# Mutating a minibinder against an ArsR/SmtB transcription factor

The starting design was an 80-residue minibinder with four helices, and it had no reliably modelled position on its target, an ArsR/SmtB family metalloregulator from a Demequina species (possibly a single domain of the protein). All structures and binding outcomes here were computed, and none was measured experimentally.

Target: MDPELEAQLLTQERDARLWAALSHPARRAVLEWLDVGPATATDLAGSISARFGVRRSRASQHLRALAAAGLVRVIHDGSERWYAIADDAALPVARWLRDRGLISERGEGR

Starting binder: DDDDDDDALQAILSLFGMSPEEFRERLRKLIDYLEDYLSGSSSPPKSFLSNRQAVLFVALLYSQNPGAFVKLIKKVKEDE

A model of the two together, with the target as the first chain:
């Protein structure tokens, strides 16, 4: 496979995963809740289930989708898993916008 | 084109409960933040918290209408 074509396909898959993760109101709500700080997987799943009327297995799928998209990270602390906003969660979005000419790096070309 | 932008804008304004001027100001601040972030400039401490809100804001705008979102970004950058 052409290396440039392979890189384009991998970028397309990454972008699709990012936007799929961000398109669901439950996953956006999780990001809002984590804005104030980390929370346990148990608390998040309970909040998702209560707010959106879904089973815990579905709530867990939402959390995994956010992690797979790089928007949150999992922290293991004893018997609990904590979720937090990834330190670089804005980078994939900013890069997506830059690749389409919608924003630019300040001081481009230096 | 203007009609599509207006429909998407009205849906977003309704969702956030804000005026058109308030929305444009927030979107300009978001664009500025992301451009600084890409350049590797030092972020003020408030920008880190705004980073999480920026991700949520962009996600919500994009999920409503991706094509209209792109047009709104371009329009905001034109109107300096």
């Amino acid at each position: 496979m052409d290396p440039e074509l392979e890189a384009q396909l991998l970028t397309q898959e990454r972008d699709a995963r990012l936007w799929a993760a961000l398109s669901h109101p439950a996953r956006r709500a999780v990001l809002e809740w984590l804005d104030v700080g980390p929370a346990t997987a148990t608390d998040l799943a309970g909040s998702i289930s209560a707010r959106f009327g879904v089973r815990r297995s579905r709530a867990s799928q939402h959390l995994r989708a956010l992690a797979a998209a790089g928007l949150v990270r999992v922290i293991h602390d004893g018997s609990e898993r904590w979720y937090a906003i990834a330190d670089d969660a804005a980078l994939p979005v900013a890069r997506w916008l830059r690749d389409r000419g919608l924003i630019s790096e300040r001081g481009e070309g230096r | 084109d203007d009609d599509d932008d207006d429909d998407a804008l009205q849906a977003i304004l309704s969702l956030f409960g804000m005026s058109p001027e308030e929305f444009r100001e927030r979107l300009r601040k978001l664009i500025d933040y992301l451009e600084d972030y890409l350049s590797g400039s030092s972020s003020p401490p408030k920008s880190f918290l705004s980073n999480r809100q920026a991700v949520l804001f962009v996600a919500l705008l994009y999920s409503q209408n991706p094509g209209a979102f792109v047009k709104l970004i371009k329009k905001v950058k034109e109107d300096e």

Each mutant was built from and compared with the parent, the best design up to that point. Mutations always refer to the binder.

## R52V and Y62V

The mutant carrying R52V and Y62V ranked better and became the parent. The binder now had a defined pose, with both valines of helix 3 on the target: Val52 against Leu31, Asp35 and Ile85, and Val62 against Trp19 and Trp96. Compact nonpolar side chains probably suited these largely hydrophobic patches better than long arginine and bulky tyrosine, though their separate effects were unknown.

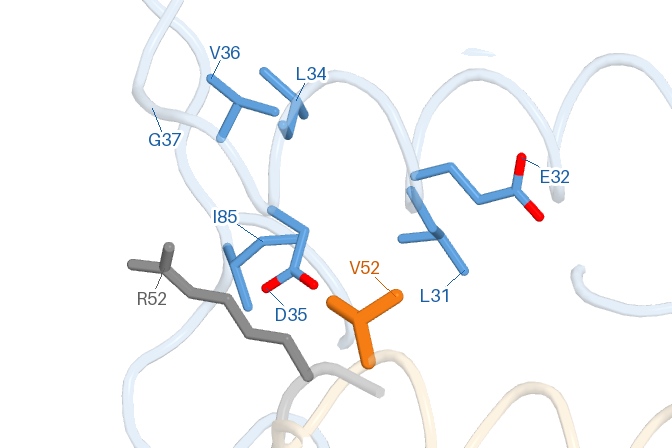
R52V near target Leu31, Asp35 and Ile85, with the old side chain gray, the new one orange and the target blue. In every panel, a dashed line is a polar contact in that particular model; only those that persist from model to model count as bonds in the text.

## E35L and K77Y

Combining E35L with K77Y gave far worse predicted binding, and the pose became uncertain. In the parent, Glu35 on helix 2 had rested against target Ile103 and Ser104 and hydrogen-bonded to the Ser104 backbone, while Lys77 on helix 4 lay against target Leu102. Leucine's side chain cannot form that bond, and tyrosine is a rigid replacement for flexible lysine. Either could have been responsible.

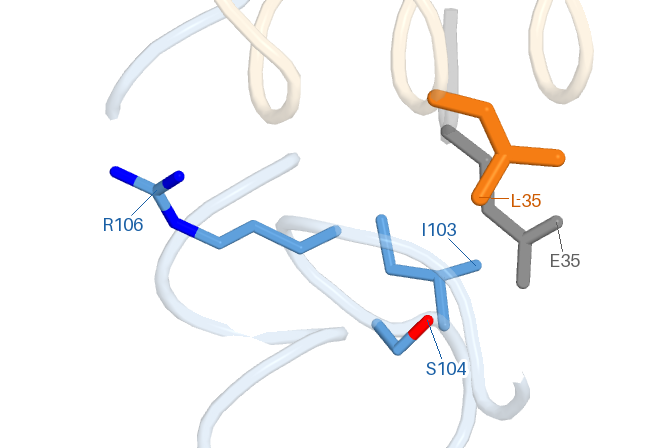
E35L beside target Ile103, Ser104 and Arg106.

## D32N and V58A

With D32N and V58A, the design ranked worse. Binder residue 32 only grazed target Arg106 before and after, but lost its complementary charge. On helix 3, Val58 had packed against target Val93, which alanine hardly reached, suggesting an underfilled spot. Binder Leu56 gained contact with target Leu31, but binder Tyr37 and Ser39 lost hydrogen bonds to the target backbone at Asp88 and Arg106.

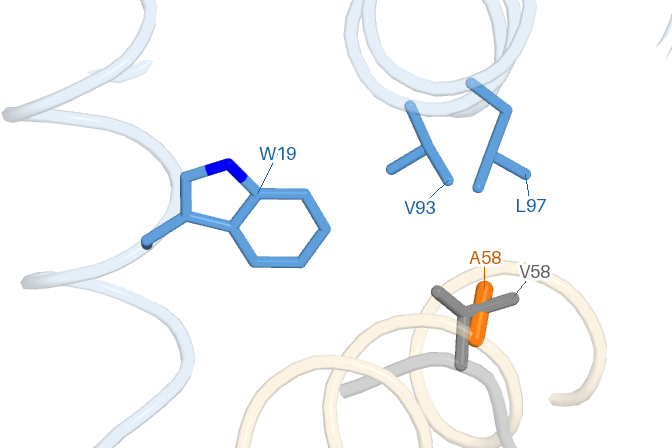
V58A beside target Trp19, Val93 and Leu97.

## V70L and K77H

V70L together with K77H ranked far worse, leaving no dependable pose. Both original helix 4 residues had leaned on target Leu102. Lengthening one and giving the other a ring may have upset that packing, but this mutant could not separate the two effects.

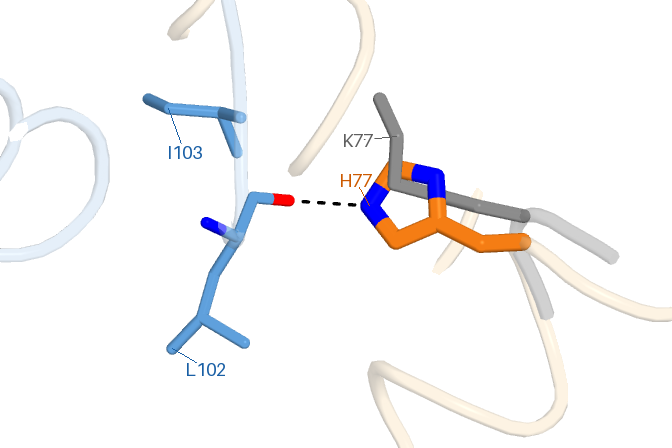
K77H beside target Leu102 and Ile103.

## Q53R and V58F

The Q53R and V58F mutant was predicted to bind far worse and could not be placed with confidence. Gln53 had merely brushed target Asp35, whereas Val58 had sat against target Val93. Phenylalanine may have been too large there. Together with the alanine mutant, this hinted that position 58 needed a medium-sized side chain.

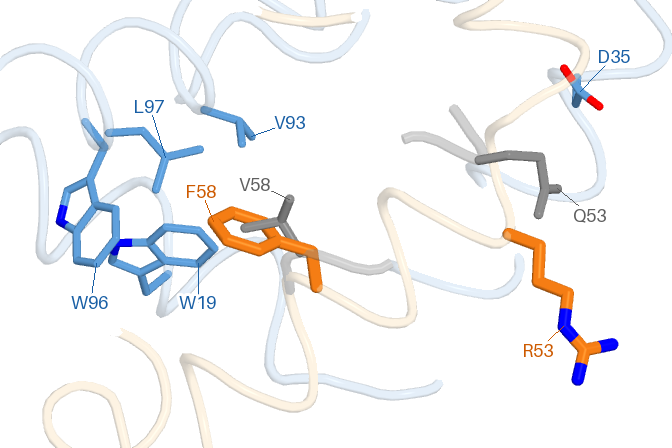
V58F and Q53R with target Trp19, Asp35, Val93, Trp96 and Leu97.

## E35G and L56T

Predicted binding was far worse with E35G and L56T, and the pose was again unresolved. Glycine removed the side chain that had met target Ile103 and Ser104, and it tends to destabilize helices. Threonine shortened Leu56, which had lain along target Arg28 and Glu32. The carbon stems of charged residues offer packing surface too, so both mutations plausibly took away support.

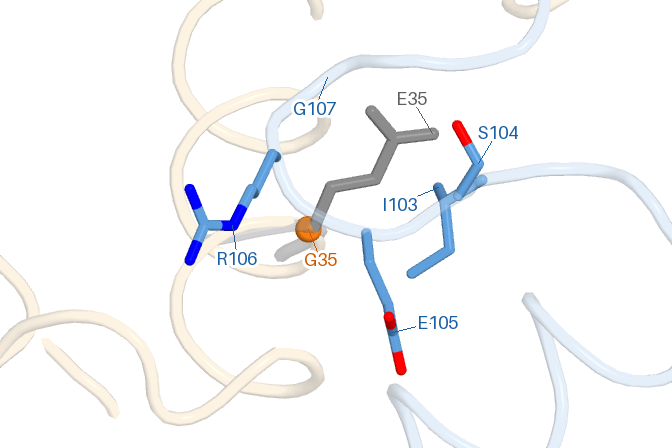
E35G beside the target segment from Ile103 to Gly107.

## E35D and V55L

E35D paired with V55L also ranked far worse, with no settled pose. Aspartate kept the charge of Glu35 but may have been too short to reach the target's Ser104 backbone. Val55, on helix 3, had nestled among target Leu22, Ala90 and Val93, where leucine's different branching may have fitted poorly. Even conservative mutations change reach and shape.

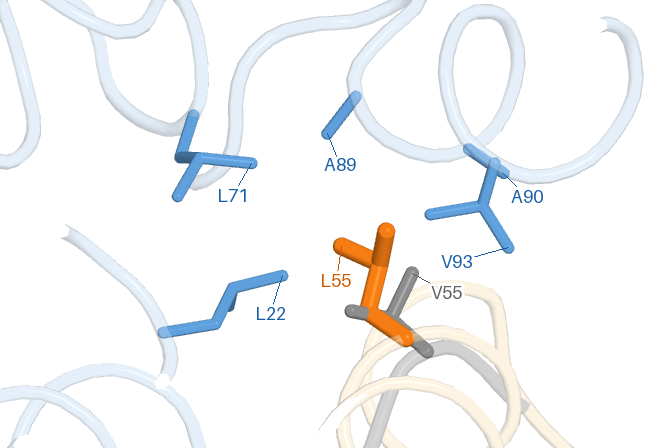
V55L among target Leu22, Leu71, Ala89, Ala90 and Val93.

## Y33F and Y37V

Introducing Y33F and Y37V produced a mutant that ranked better and became the new parent. On helix 2, Phe33 touched target Ala90 as lightly as tyrosine had. Val37 gave up tyrosine's hydrogen bonds to the target backbone at Asp87 and Asp88, yet kept its packing on Ala90 and Leu91.

Meanwhile, binder Leu38 gained contacts with target Arg95 and Ser104, and the backbone of binder Asp32 hydrogen-bonded to target Arg106. The helix may have seated more closely, outweighing the lost bonds.

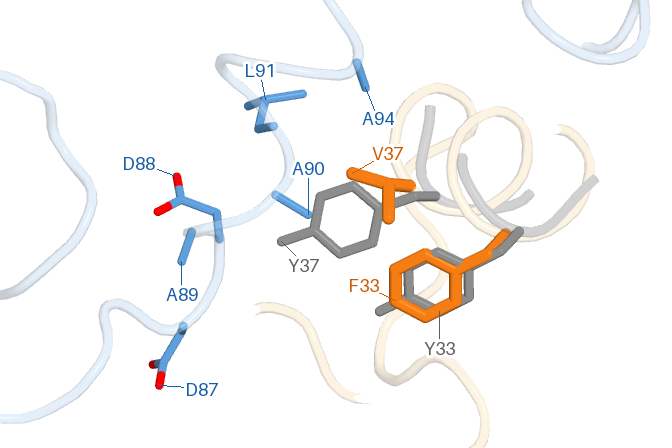
Y37V and Y33F beside target Asp87 through Leu91 and Ala94.

## N51S and V70L

The N51S and V70L mutant was predicted to bind better and was carried forward as the parent. Val70 had packed only on target Leu102, while leucine also reached Trp96 and Arg100. On helix 3, Asn51 had hydrogen-bonded to the target's Asp87 backbone and packed on Ala90, whereas serine just skimmed Ala89 and Ala90. Binder Phe69 also lost contact with target Leu97.

Leucine's wider reach was a plausible, unproven source of the gain. Its earlier poor showing may have reflected K77H or the different parent.

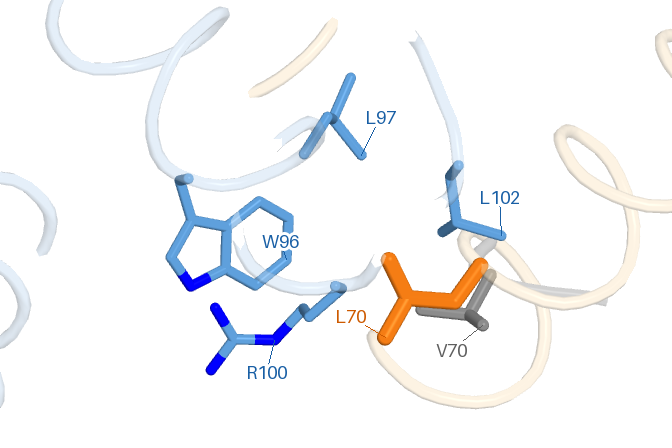
V70L beside target Trp96, Leu97, Arg100 and Leu102.

## V55I and K77H

V55I with K77H ranked worse. Ile55 kept valine's contacts and added target Ala89. His77 hydrogen-bonded to the backbone of target Leu102, a residue that Lys77 only grazed in this parent. However, binder Phe69 lost target Trp96 and binder Leu70 lost target Arg100, so the new contacts may have cost helix 4 some of its packing.

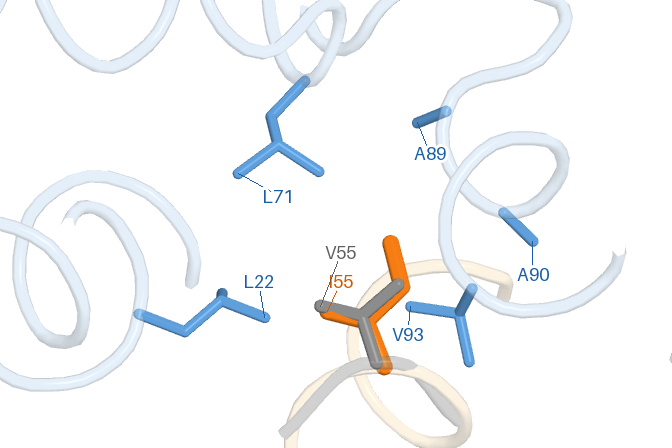
V55I among target Leu22, Leu71, Ala89, Ala90 and Val93.

## D6R and K77H

Predicted binding was worse for D6R plus K77H. Position 6, on helix 1, made no lasting target contact with either charge. Histidine, like lysine, scarcely touched target Leu102, and binder Ile31 gained packing on target Ile103. These contacts did not explain the decline.

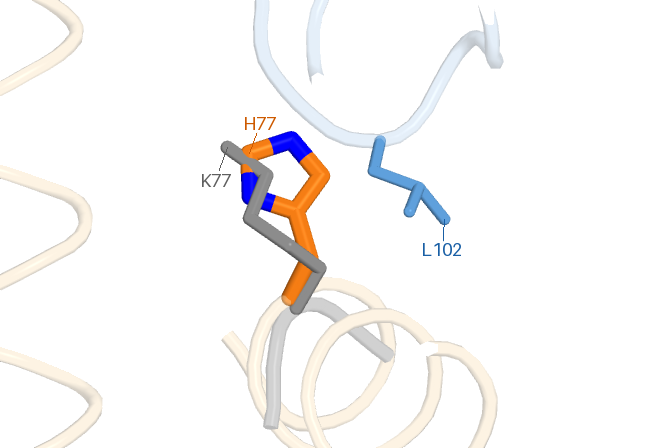
K77H next to target Leu102.

## I73V and K77H

The mutant with I73V and K77H ranked below the parent. Both helix 4 positions had only glancing contact with target Leu102 before and after, so the interface offered no clear reason.

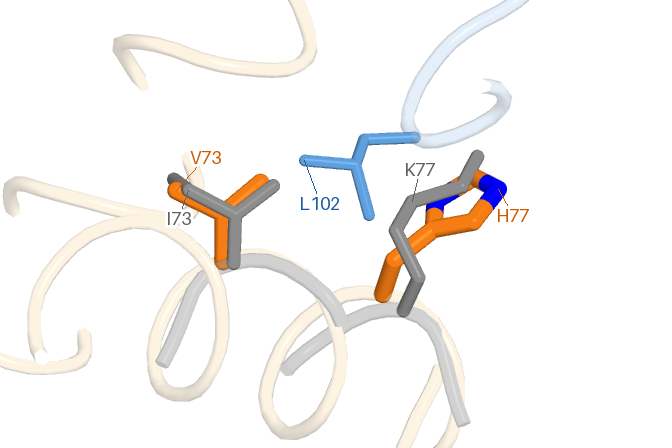
K77H and I73V next to target Leu102.

## S41E and K77H

S41E combined with K77H was predicted to bind worse. Loop position 41 had no persistent target contact as serine or glutamate. His77 hydrogen-bonded to the target's Leu102 backbone, and binder Phe69 regained target Leu97. An added hydrogen bond again failed to bring a better ranking.

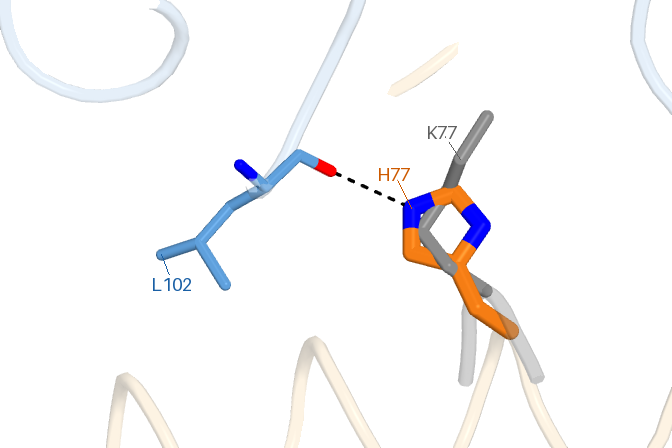
K77H alongside target Leu102.

## S41E and V55I

With S41E and V55I, the ranking was essentially unchanged, and the parent was kept. Glu41 formed no stable target contact. Ile55 still met target Leu22 and Ala90, exchanging Val93 for Leu71 and Ala89. Each mutation had ranked worse when paired with K77H, which pointed to histidine as the likely liability, although its contacts did not show why.

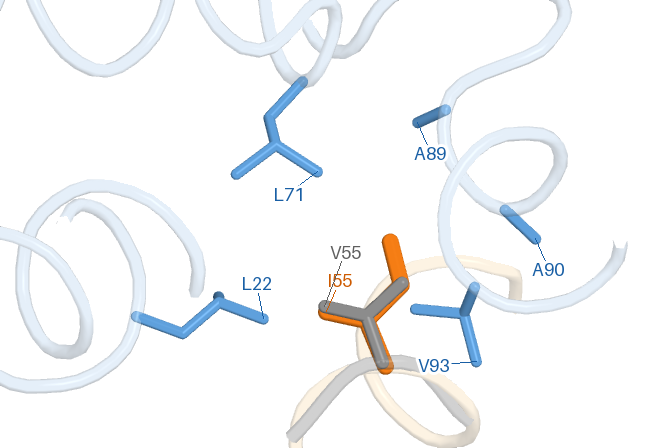
V55I surrounded by target Leu22, Leu71, Ala89, Ala90 and Val93.

## L15A and E35V

L15A and E35V together ranked worse. Position 15, on helix 1, had no regular target contact either way. Val35 packed on target Ile103 and Arg106, as glutamate did in this parent, but binder Asp32 lost its salt bridge to Arg106. Removing a neighboring negative charge may have loosened that arginine, though an effect of L15A on the binder's fold remained possible.

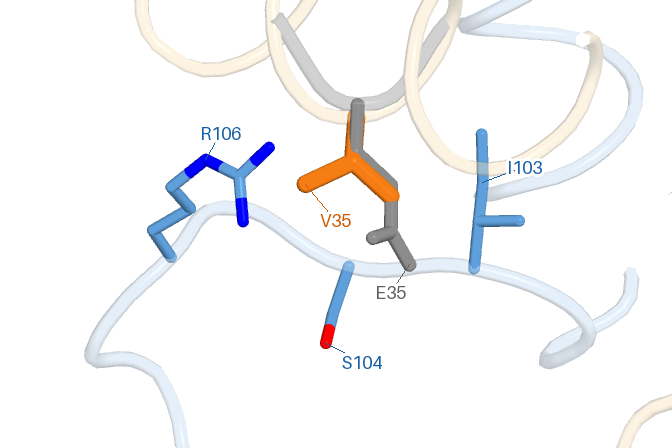
E35V beside target Ile103, Ser104 and Arg106.

## V52R and V55M

The V52R and V55M mutant was predicted to bind far worse and had no reliable pose. Val52 had packed against target Leu31, Asp35 and Ile85, and Val55 against Leu22, Ala90 and Val93. Long, flexible replacements probably fitted these sites poorly. Arginine at 52 had also been present in the starting design, which likewise lacked a clear pose.

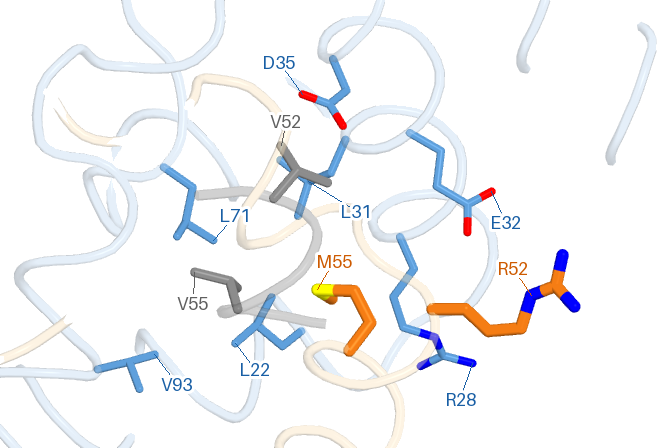
V55M and V52R laid onto the parent's pose, with target Leu22, Arg28, Leu31, Glu32, Asp35, Leu71 and Val93.

## I12L and S47K

I12L with S47K ranked about level with the parent, which was retained. Neither position 12 on helix 1 nor position 47 in a loop held a target contact before or after, consistent with the lack of effect.

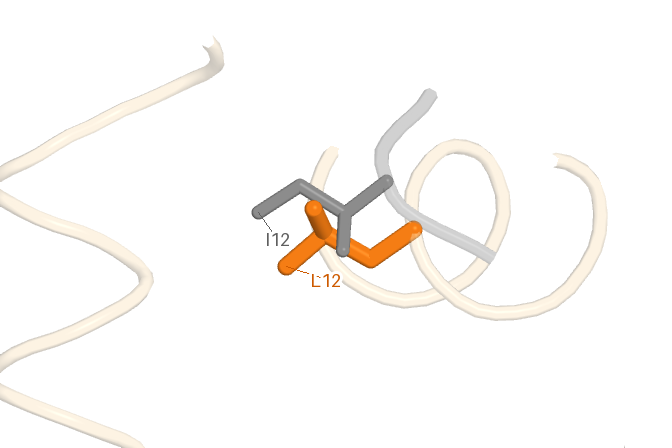
I12L, with no target residue close enough to be drawn.

## The resulting design

The best design carried Y33F, Y37V, N51S, R52V, Y62V and V70L. It ranked far better than the start and had a confidently predicted interface.

Final binder: DDDDDDDALQAILSLFGMSPEEFRERLRKLIDFLEDVLSGSSSPPKSFLSSVQAVLFVALLVSQNPGAFLKLIKKVKEDE

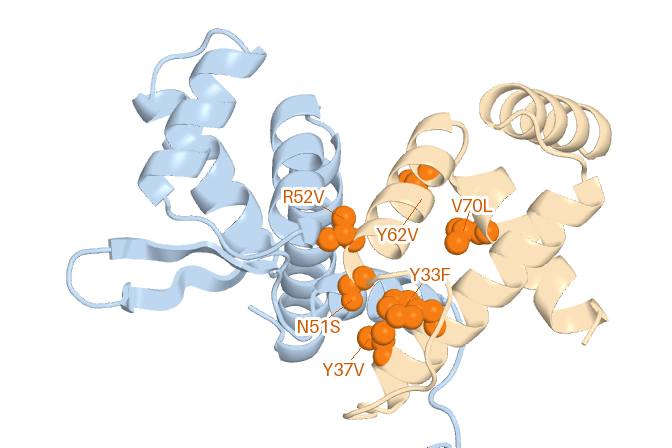
The final complex, with the target pale blue, the binder pale orange and the mutated side chains as orange spheres.

## What the predictions favor

The modelled interface favored compact hydrophobic side chains along binder helix 3: Val52 against target Leu31 and Ile85, Val55 against Leu22, Ala90 and Val93, Val58 against Trp19 and Val93, and Val62 against both tryptophans. Position 55 tolerated isoleucine, which shares valine's branching near the backbone. Binder Leu56 covered target Arg28 and Glu32, and binder Ser50 hydrogen-bonded to target Asp35.

On helix 2, the predictions favored nonpolar Phe33, Leu34, Val37 and Leu38 along the target helix bearing Ala90, Leu91 and Ala94, with acidic Asp32, Glu35 and Asp36 around target Arg106. On helix 4, Phe69, Leu70 and Lys74 together covered target Trp96, Arg100 and Leu102.

The predictions argued against replacing binder Glu35 or Lys77, shrinking Leu56, resizing Val58, and placing arginine at 52 or leucine or methionine at 55. Because mutations came in pairs, these preferences remained inferences. Overall, well-fitted nonpolar packing appeared to matter more on this target than extra hydrogen bonds.